# Tuning a nanobody against a DUF2524 family protein

The target is a DUF2524 family protein from Bacillales.

Target sequence: MENHTEHSWKEDQLIAQLHNSVDNAFDAVGQAHTNPTEEKRQDAREKIQHAERSFKNAVEARGEIEPIIRLKEQLFKSKESYQKLH

Starting nanobody, numbered sequentially along the chain: EVQLQASGGGFVQPGGSLRLSCAASGSISSINVIGWFRQAPGKEREFVSAISLRRPDYSYYADSVKGRFTISRDNSKNTVYLQMNSLRAEDTATYYCAPIPNGPDDDDYDYWGQGTQVTVSS

Predicted structure:
Amino acid sequence: MENHTEHSWKEDQLIAQLHNSVDNAFDAVGQAHTNPTEEKRQDAREKIQHAERSFKNAVEARGEIEPIIRLKEQLFKSKESYQKLH
Amino acid sequence: EVQLQASGGGFVQPGGSLRLSCAASGSISSINVIGWFRQAPGKEREFVSAISLRRPDYSYYADSVKGRFTISRDNSKNTVYLQMNSLRAEDTATYYCAPIPNGPDDDDYDYWGQGTQVTVSS
């Protein structure tokens, strides 16, 4: 069985990318709470959707290891905060 | 925009150590995760390590460097460090620091700054 070494290091890169996207979703939701315009609400929704795709990719690559579980919890909180927007 | 400057490279014998620095300036509020990448002549650029600027306890490493390299940051200076120990000839490359993109389909990897050369040779 042949291992794909490039695939393995790209898997850790996927987790770093998930971290960045979860933080971006958090920021976008915060901005929408501070300045609740349709533009800010739309941006928050798009960032959440992006983070959800990044989460799926990271889980597929590495499973539910500790960094990914922590980021899932952070994303869930951002989604809850998004649902409270006016 | 944001500016990232890598430095600290040099010549070192196998088994030696180097510390690289990545200084961030400009519009840094939009950067959440900084990564180190490397590229040897004739090879593809590869991921080395990454660290969160907001959550300093979170760091990531390629399997090839785990246990030998340590990434860290200085909270007061927006500077990220890569401590490289137990260096091998295979670690010879130009090292770059760059923001981590927002996801696997993000194509904004075109903004590479100047790299710093690391050469590991007898």

All structures and outcomes here were computed, not measured in an experiment.

## 1. I34L+I100F

Predicted binding was much stronger with I34L+I100F. In the nanobody's CDR3, I100 had rested against target A16, Q17 and N20, with a backbone hydrogen bond to N20. Phenylalanine kept all of this and also reached target Q13. Position 34, in CDR1, made no lasting contact either way. The extra nonpolar surface may have helped, but the substitutions were not tested separately. This variant became the parent, the design on which further changes were made.

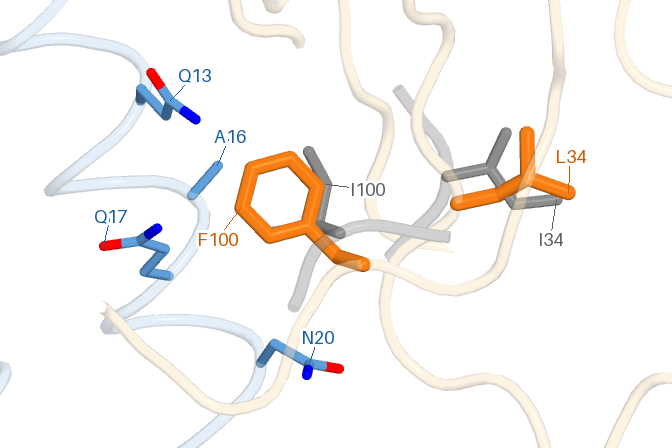
I100F and I34L with target Q13, A16, Q17 and N20; old side chains are gray, new ones orange and target residues blue. In every panel, a dashed line is a polar contact in that particular model; the description keeps to bonds found in a majority of the models.

## 2. Y58S+P101Y

Y58S+P101Y had a strongly negative predicted effect. Y58 in CDR2 had lain against target H19, P67 and R70 and hydrogen-bonded to target E66 and R70, while the backbone of CDR3's P101 bonded to target N20. The variant could not be placed reliably. Losing a broad ring or loosening the proline-stiffened loop could each be responsible.

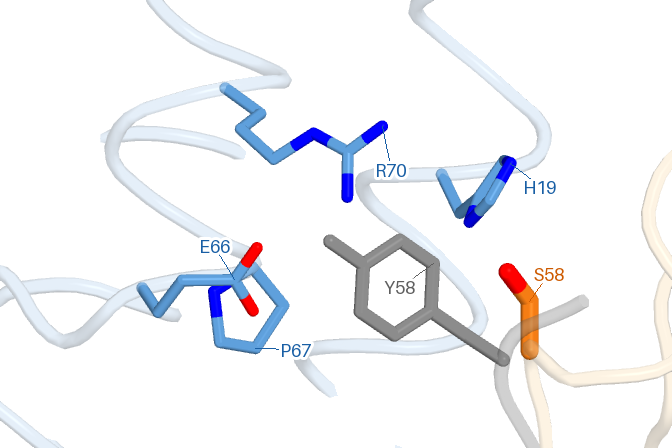
Y58S laid onto the parent's pose, with target H19, E66, P67 and R70.

## 3. L34I+S52G

L34I+S52G came out ahead in the prediction and became the parent. Position 34 returned to isoleucine, still without a steady contact. In CDR2, S52 had touched and hydrogen-bonded to target H19, whereas glycine only grazed it. Giving up that bond was evidently affordable, perhaps because glycine left more room or let the loop settle differently.

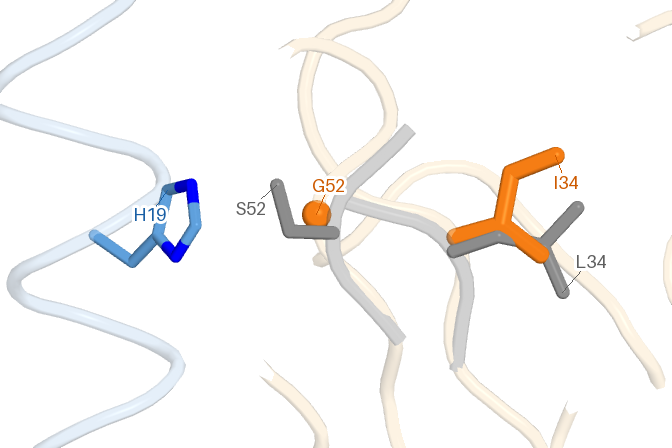
S52G and L34I, shown with target H19.

## 4. G52S+G103I

With G52S+G103I, predicted binding was reduced. Serine recovered its hydrogen bond to target H19. In CDR3, G103 had brushed target Q17 and H50, and the bulkier isoleucine brushed only Q17. The result fit a preference for glycine at 52, although stiffening CDR3 might also have hurt.

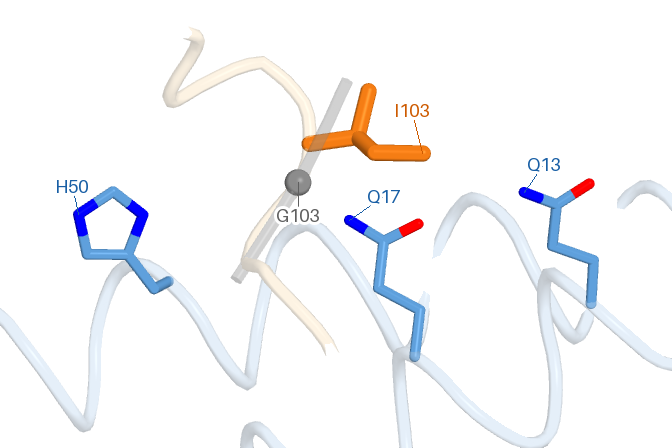
G103I with target Q13, Q17 and H50.

## 5. A50L+G52R

A50L+G52R fell far behind in the prediction. The small CDR2 residues A50 and G52 had lightly touched target A16 and H19, respectively. No dependable binding pose emerged after both were enlarged, so crowding against the target helix is a plausible but unconfirmed cause.

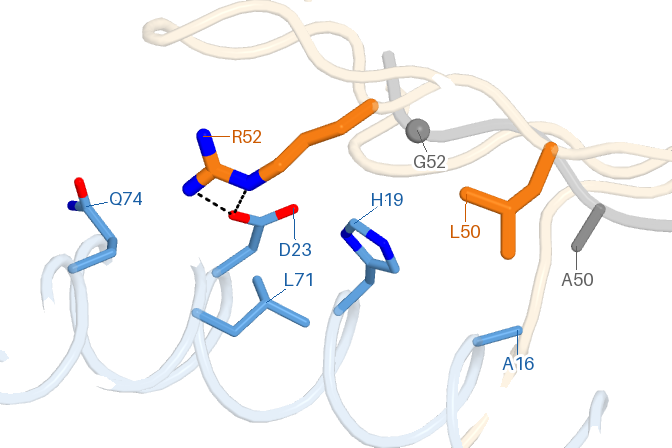
G52R and A50L with target A16, H19, D23, L71 and Q74.

## 6. F100P+P104L

Predicted binding was much weaker for F100P+P104L. Proline at 100 still met target A16 and Q17 but lost N20, including the backbone hydrogen bond; proline has no amide hydrogen to donate. Farther along CDR3, leucine traded P104's faint contact with target Q17 for packing against H50 and R53. Nanobody K66 also lost its salt bridge to target D12. The new packing apparently could not offset these losses.

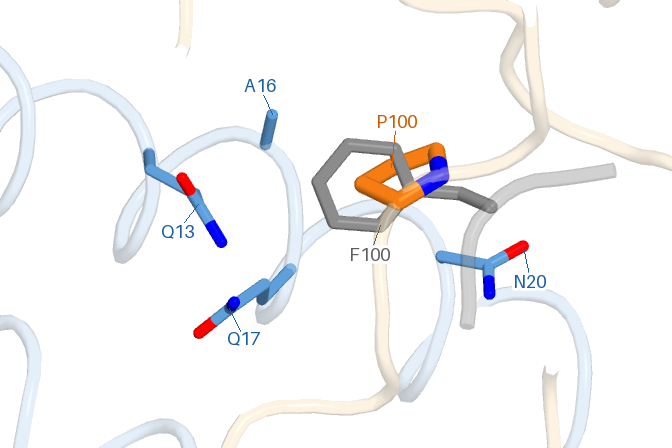
F100P with target Q13, A16, Q17 and N20.

## 7. V33N+F100R

The predicted effect of V33N+F100R was strongly negative. V33 in CDR1 had covered target H19 and N20, and F100 the adjoining A16, Q17 and N20. The variant had no trustworthy pose. Polar and charged groups are costly to bury, which may explain why they were poor replacements here.

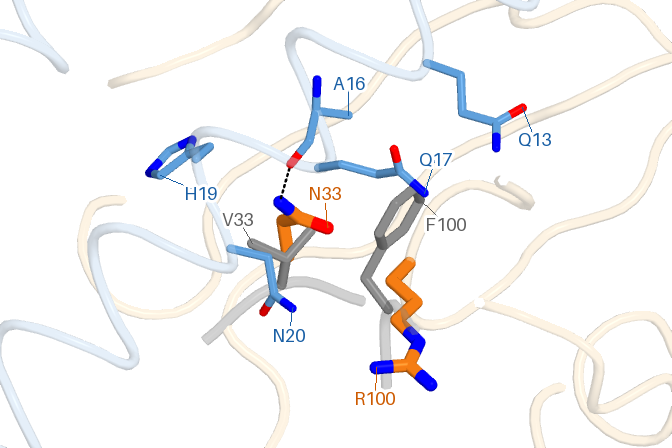
F100R and V33N with target Q13, A16, Q17, H19 and N20.

## 8. Y58Q+F100N

Y58Q+F100N greatly reduced predicted binding. Glutamine at 58 hydrogen-bonded to target R70 but gave up tyrosine's contact with H19. Asparagine at 100 touched only target N20, without the backbone bond. Nanobody N32 shifted its bonding from target D27 toward N20, and N102 lost its backbone bond to target H50. The new polar contacts seemed a poor trade for the aromatic packing.

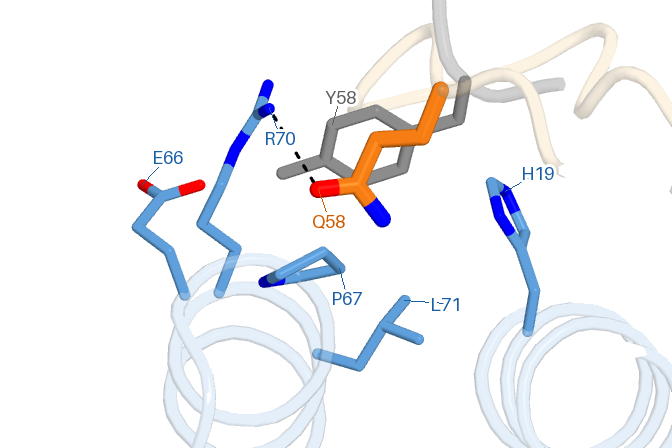
Y58Q with target H19, E66, P67, R70 and L71.

## 9. S30G+F100I

Predicted binding improved with S30G+F100I, making it the parent. Neither residue at CDR1 position 30 held a steady contact. The restored I100 packed less against target N20 but kept A16, Q17 and the backbone bond. Nanobody N32 gained contact with target N20 while releasing D27, and framework Y60 gained a hydrogen bond to target R70. Glycine may have let CDR1 adjust, though its effect was not isolated. Phenylalanine was clearly dispensable in this setting.

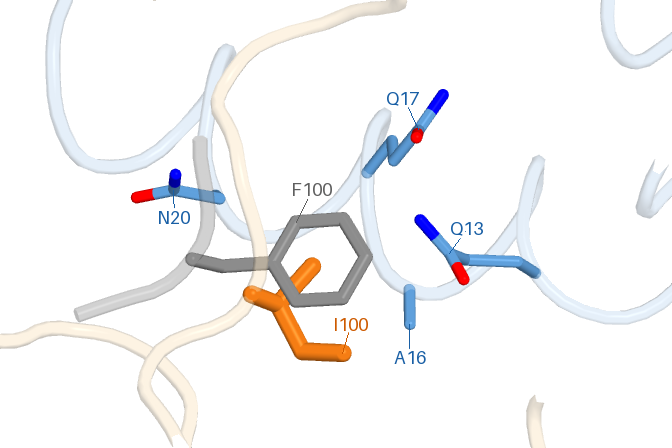
F100I with target Q13, A16, Q17 and N20.

## 10. Y58H+P101F

Y58H+P101F came out far behind in the prediction. Histidine at 58 still met target H19 and R70 and added a hydrogen bond to R70. Phenylalanine at 101 merely skimmed target Q17 and N20, losing proline's packing and backbone bond. Neighboring N102 exchanged its bond to target N24 for one to N20 and lost its backbone bond to H50, suggesting that CDR3 had been unsettled.

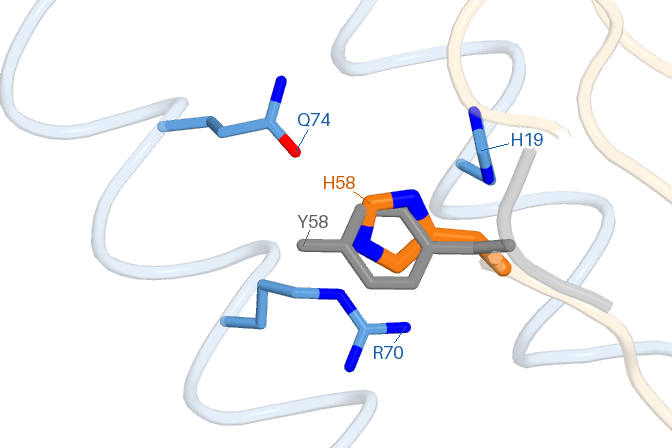
Y58H with target H19, R70 and Q74.

## 11. V33S+G52N

V33S+G52N made predicted binding much weaker. Serine at 33 replaced valine's packing against target H19 and N20 with a hydrogen bond to N20. Asparagine at 52 pressed against target H19 and bonded to D23, while nanobody N32 lost its D23 contact and its bond to N20. Lost nonpolar surface at 33, added bulk at 52, or both may have outweighed the new bonds.

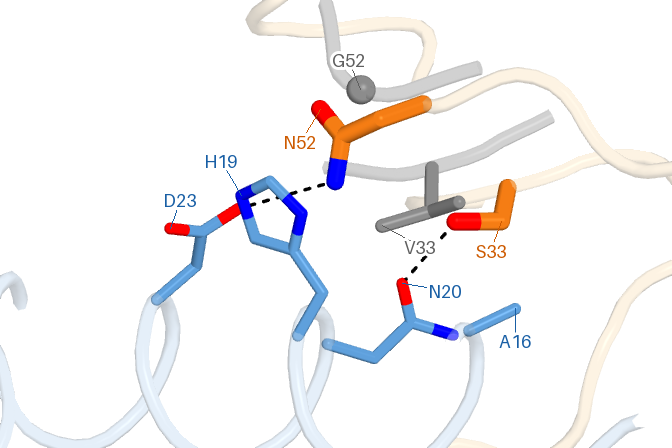
V33S and G52N with target A16, H19, N20 and D23.

## 12. Y58E+P104H

For Y58E+P104H, the predicted effect was strongly negative. Glutamate at 58 kept tyrosine's partners, adding a hydrogen bond to target H19 and a salt bridge to R70. Histidine at 104 brushed target H50 instead of Q17. Meanwhile, nanobody P101 lost its packing against target Q17, and N102 its bond to N24. Complementary charge did not rescue a variant whose CDR3 appeared to fit less well.

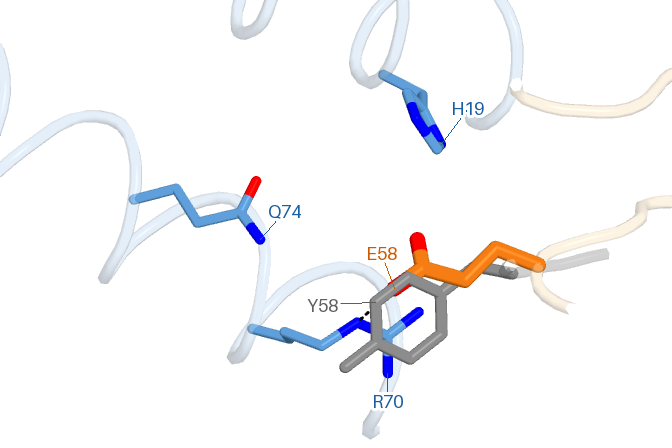
Y58E with target H19, R70 and Q74.

## 13. N32K+V33N

N32K+V33N sharply reduced predicted binding. In CDR1, N32 had hydrogen-bonded to target N20 and N24 and leaned on D23, beside V33's contact with H19 and N20. The variant's position on the target was uncertain. Despite the nearby target aspartates, a long lysine and a polar neighbor may have fit worse than the compact original pair.

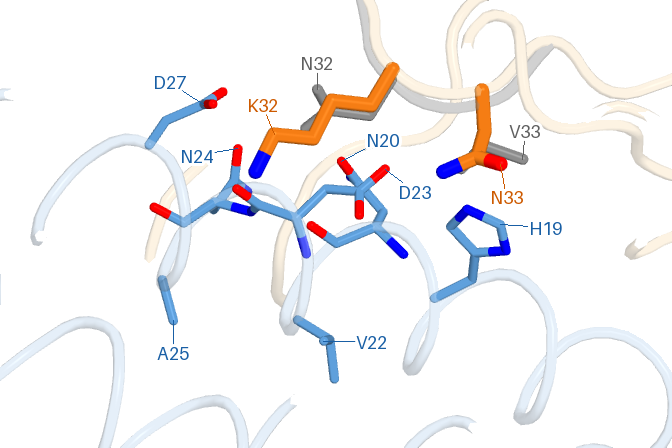
N32K and V33N laid onto the parent's pose, with target H19, N20, V22, D23, N24, A25 and D27.

## 14. N32R+I100L

Predicted binding was far weaker with N32R+I100L. Arginine at 32 formed a salt bridge to target D27 and kept the hydrogen bond to N24, but not the one to N20. Leucine at 100 touched target A16, Q17 and N20, yet lacked the backbone bond. Nanobody N102 also lost its backbone bond to target H50. Weaker anchoring around N20 is a reasonable explanation.

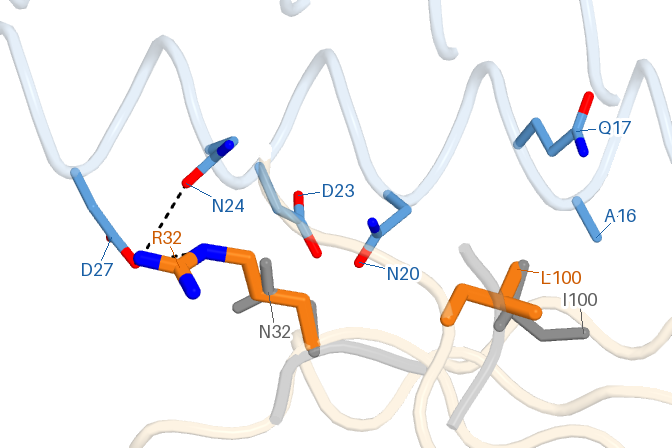
N32R and I100L with target A16, Q17, N20, D23, N24 and D27.

## 15. I100Y+N102T

I100Y+N102T left predicted binding essentially unchanged, and the parent was retained. Tyrosine at 100 preserved the backbone bond to target N20, packed against A16, Q17 and N20, and bonded to Q13's backbone. Threonine at 102 kept the backbone bond to target H50 but lost asparagine's other contacts with N24 and H50. Gains and losses may have canceled.

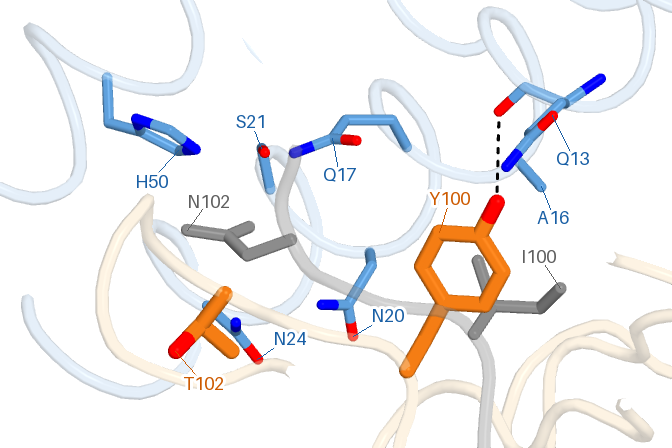
I100Y and N102T with target Q13, A16, Q17, N20, S21, N24 and H50.

## 16. R54E+N102T

R54E+N102T had a large negative predicted effect, with no reliable pose. R54 in CDR2 had formed salt bridges to target D23 and D27, which glutamate would be expected to repel. Since N102T had been tolerated alongside Y100, charge reversal was the likelier cause, though threonine might cost more without that tyrosine.

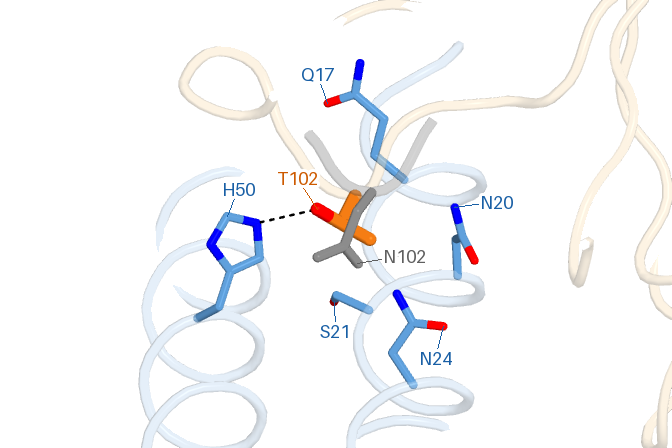
N102T with target Q17, N20, S21, N24 and H50.

## 17. A50L+N102L

A50L+N102L finished far behind in the prediction, and its binding pose was unresolved. Leucine at 50 added bulk where alanine had just reached target A16. At 102, it removed the amide that bonded to target N24 and H50. Either change could explain the drop.

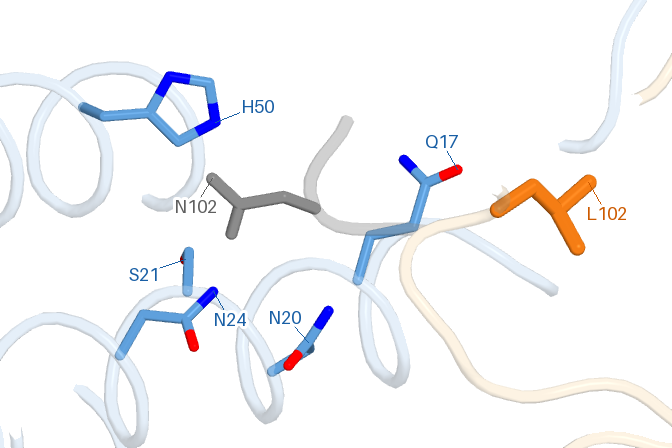
N102L laid onto the parent's pose, with target Q17, N20, S21, N24 and H50.

## The best design

Variant 9 was the best overall, with a confidently modelled interface and much stronger predicted binding than the starting nanobody. After the reversions at 34 and 100, it differed only by S30G+S52G. Neither glycine made substantial target contact, so any benefit probably came through loop shape or clearance.

Final sequence: EVQLQASGGGFVQPGGSLRLSCAASGSISGINVIGWFRQAPGKEREFVSAIGLRRPDYSYYADSVKGRFTISRDNSKNTVYLQMNSLRAEDTATYYCAPIPNGPDDDDYDYWGQGTQVTVSS

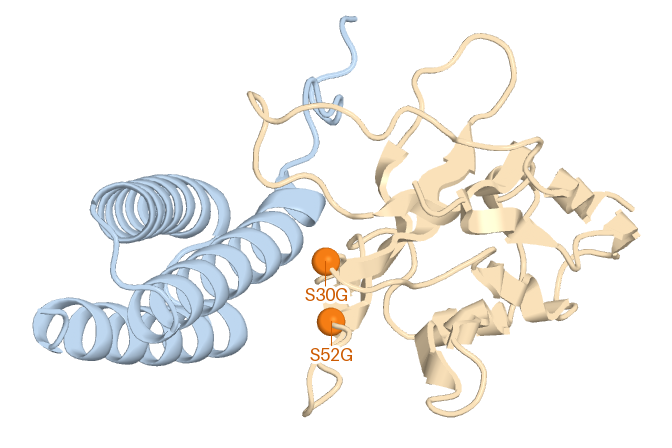
The final complex, with the target pale blue, the nanobody pale orange and positions changed from the start as orange spheres.

## What this target wants from a binder

The predictions favor a close fit along the target helix from D12 to D27, centered on N20. Nanobody position 100 suited isoleucine, phenylalanine or tyrosine, each covering target A16 and Q17 while keeping the backbone bond to N20. P101 shared that anchor. Compact N32 and nonpolar V33 served the target's H19 to N24 stretch, and N102 linked target N24 and H50, though threonine was tolerated there alongside Y100.

The models also favor a positive R54 facing target D23 and D27, Y58 against target H19 and R70, and small residues at nanobody positions 30, 50 and 52. Framework F47 and Y60 contributed contacts but were never varied.

The predictions argue against bulk at 50 or 52, negative charge at 54, polar replacements at 33 or 58, long basic residues at 32, and replacing the CDR3 prolines. Because substitutions came in pairs, these preferences remain inferences. Still, new hydrogen bonds and salt bridges repeatedly failed to improve predicted binding when existing packing or backbone contacts were lost.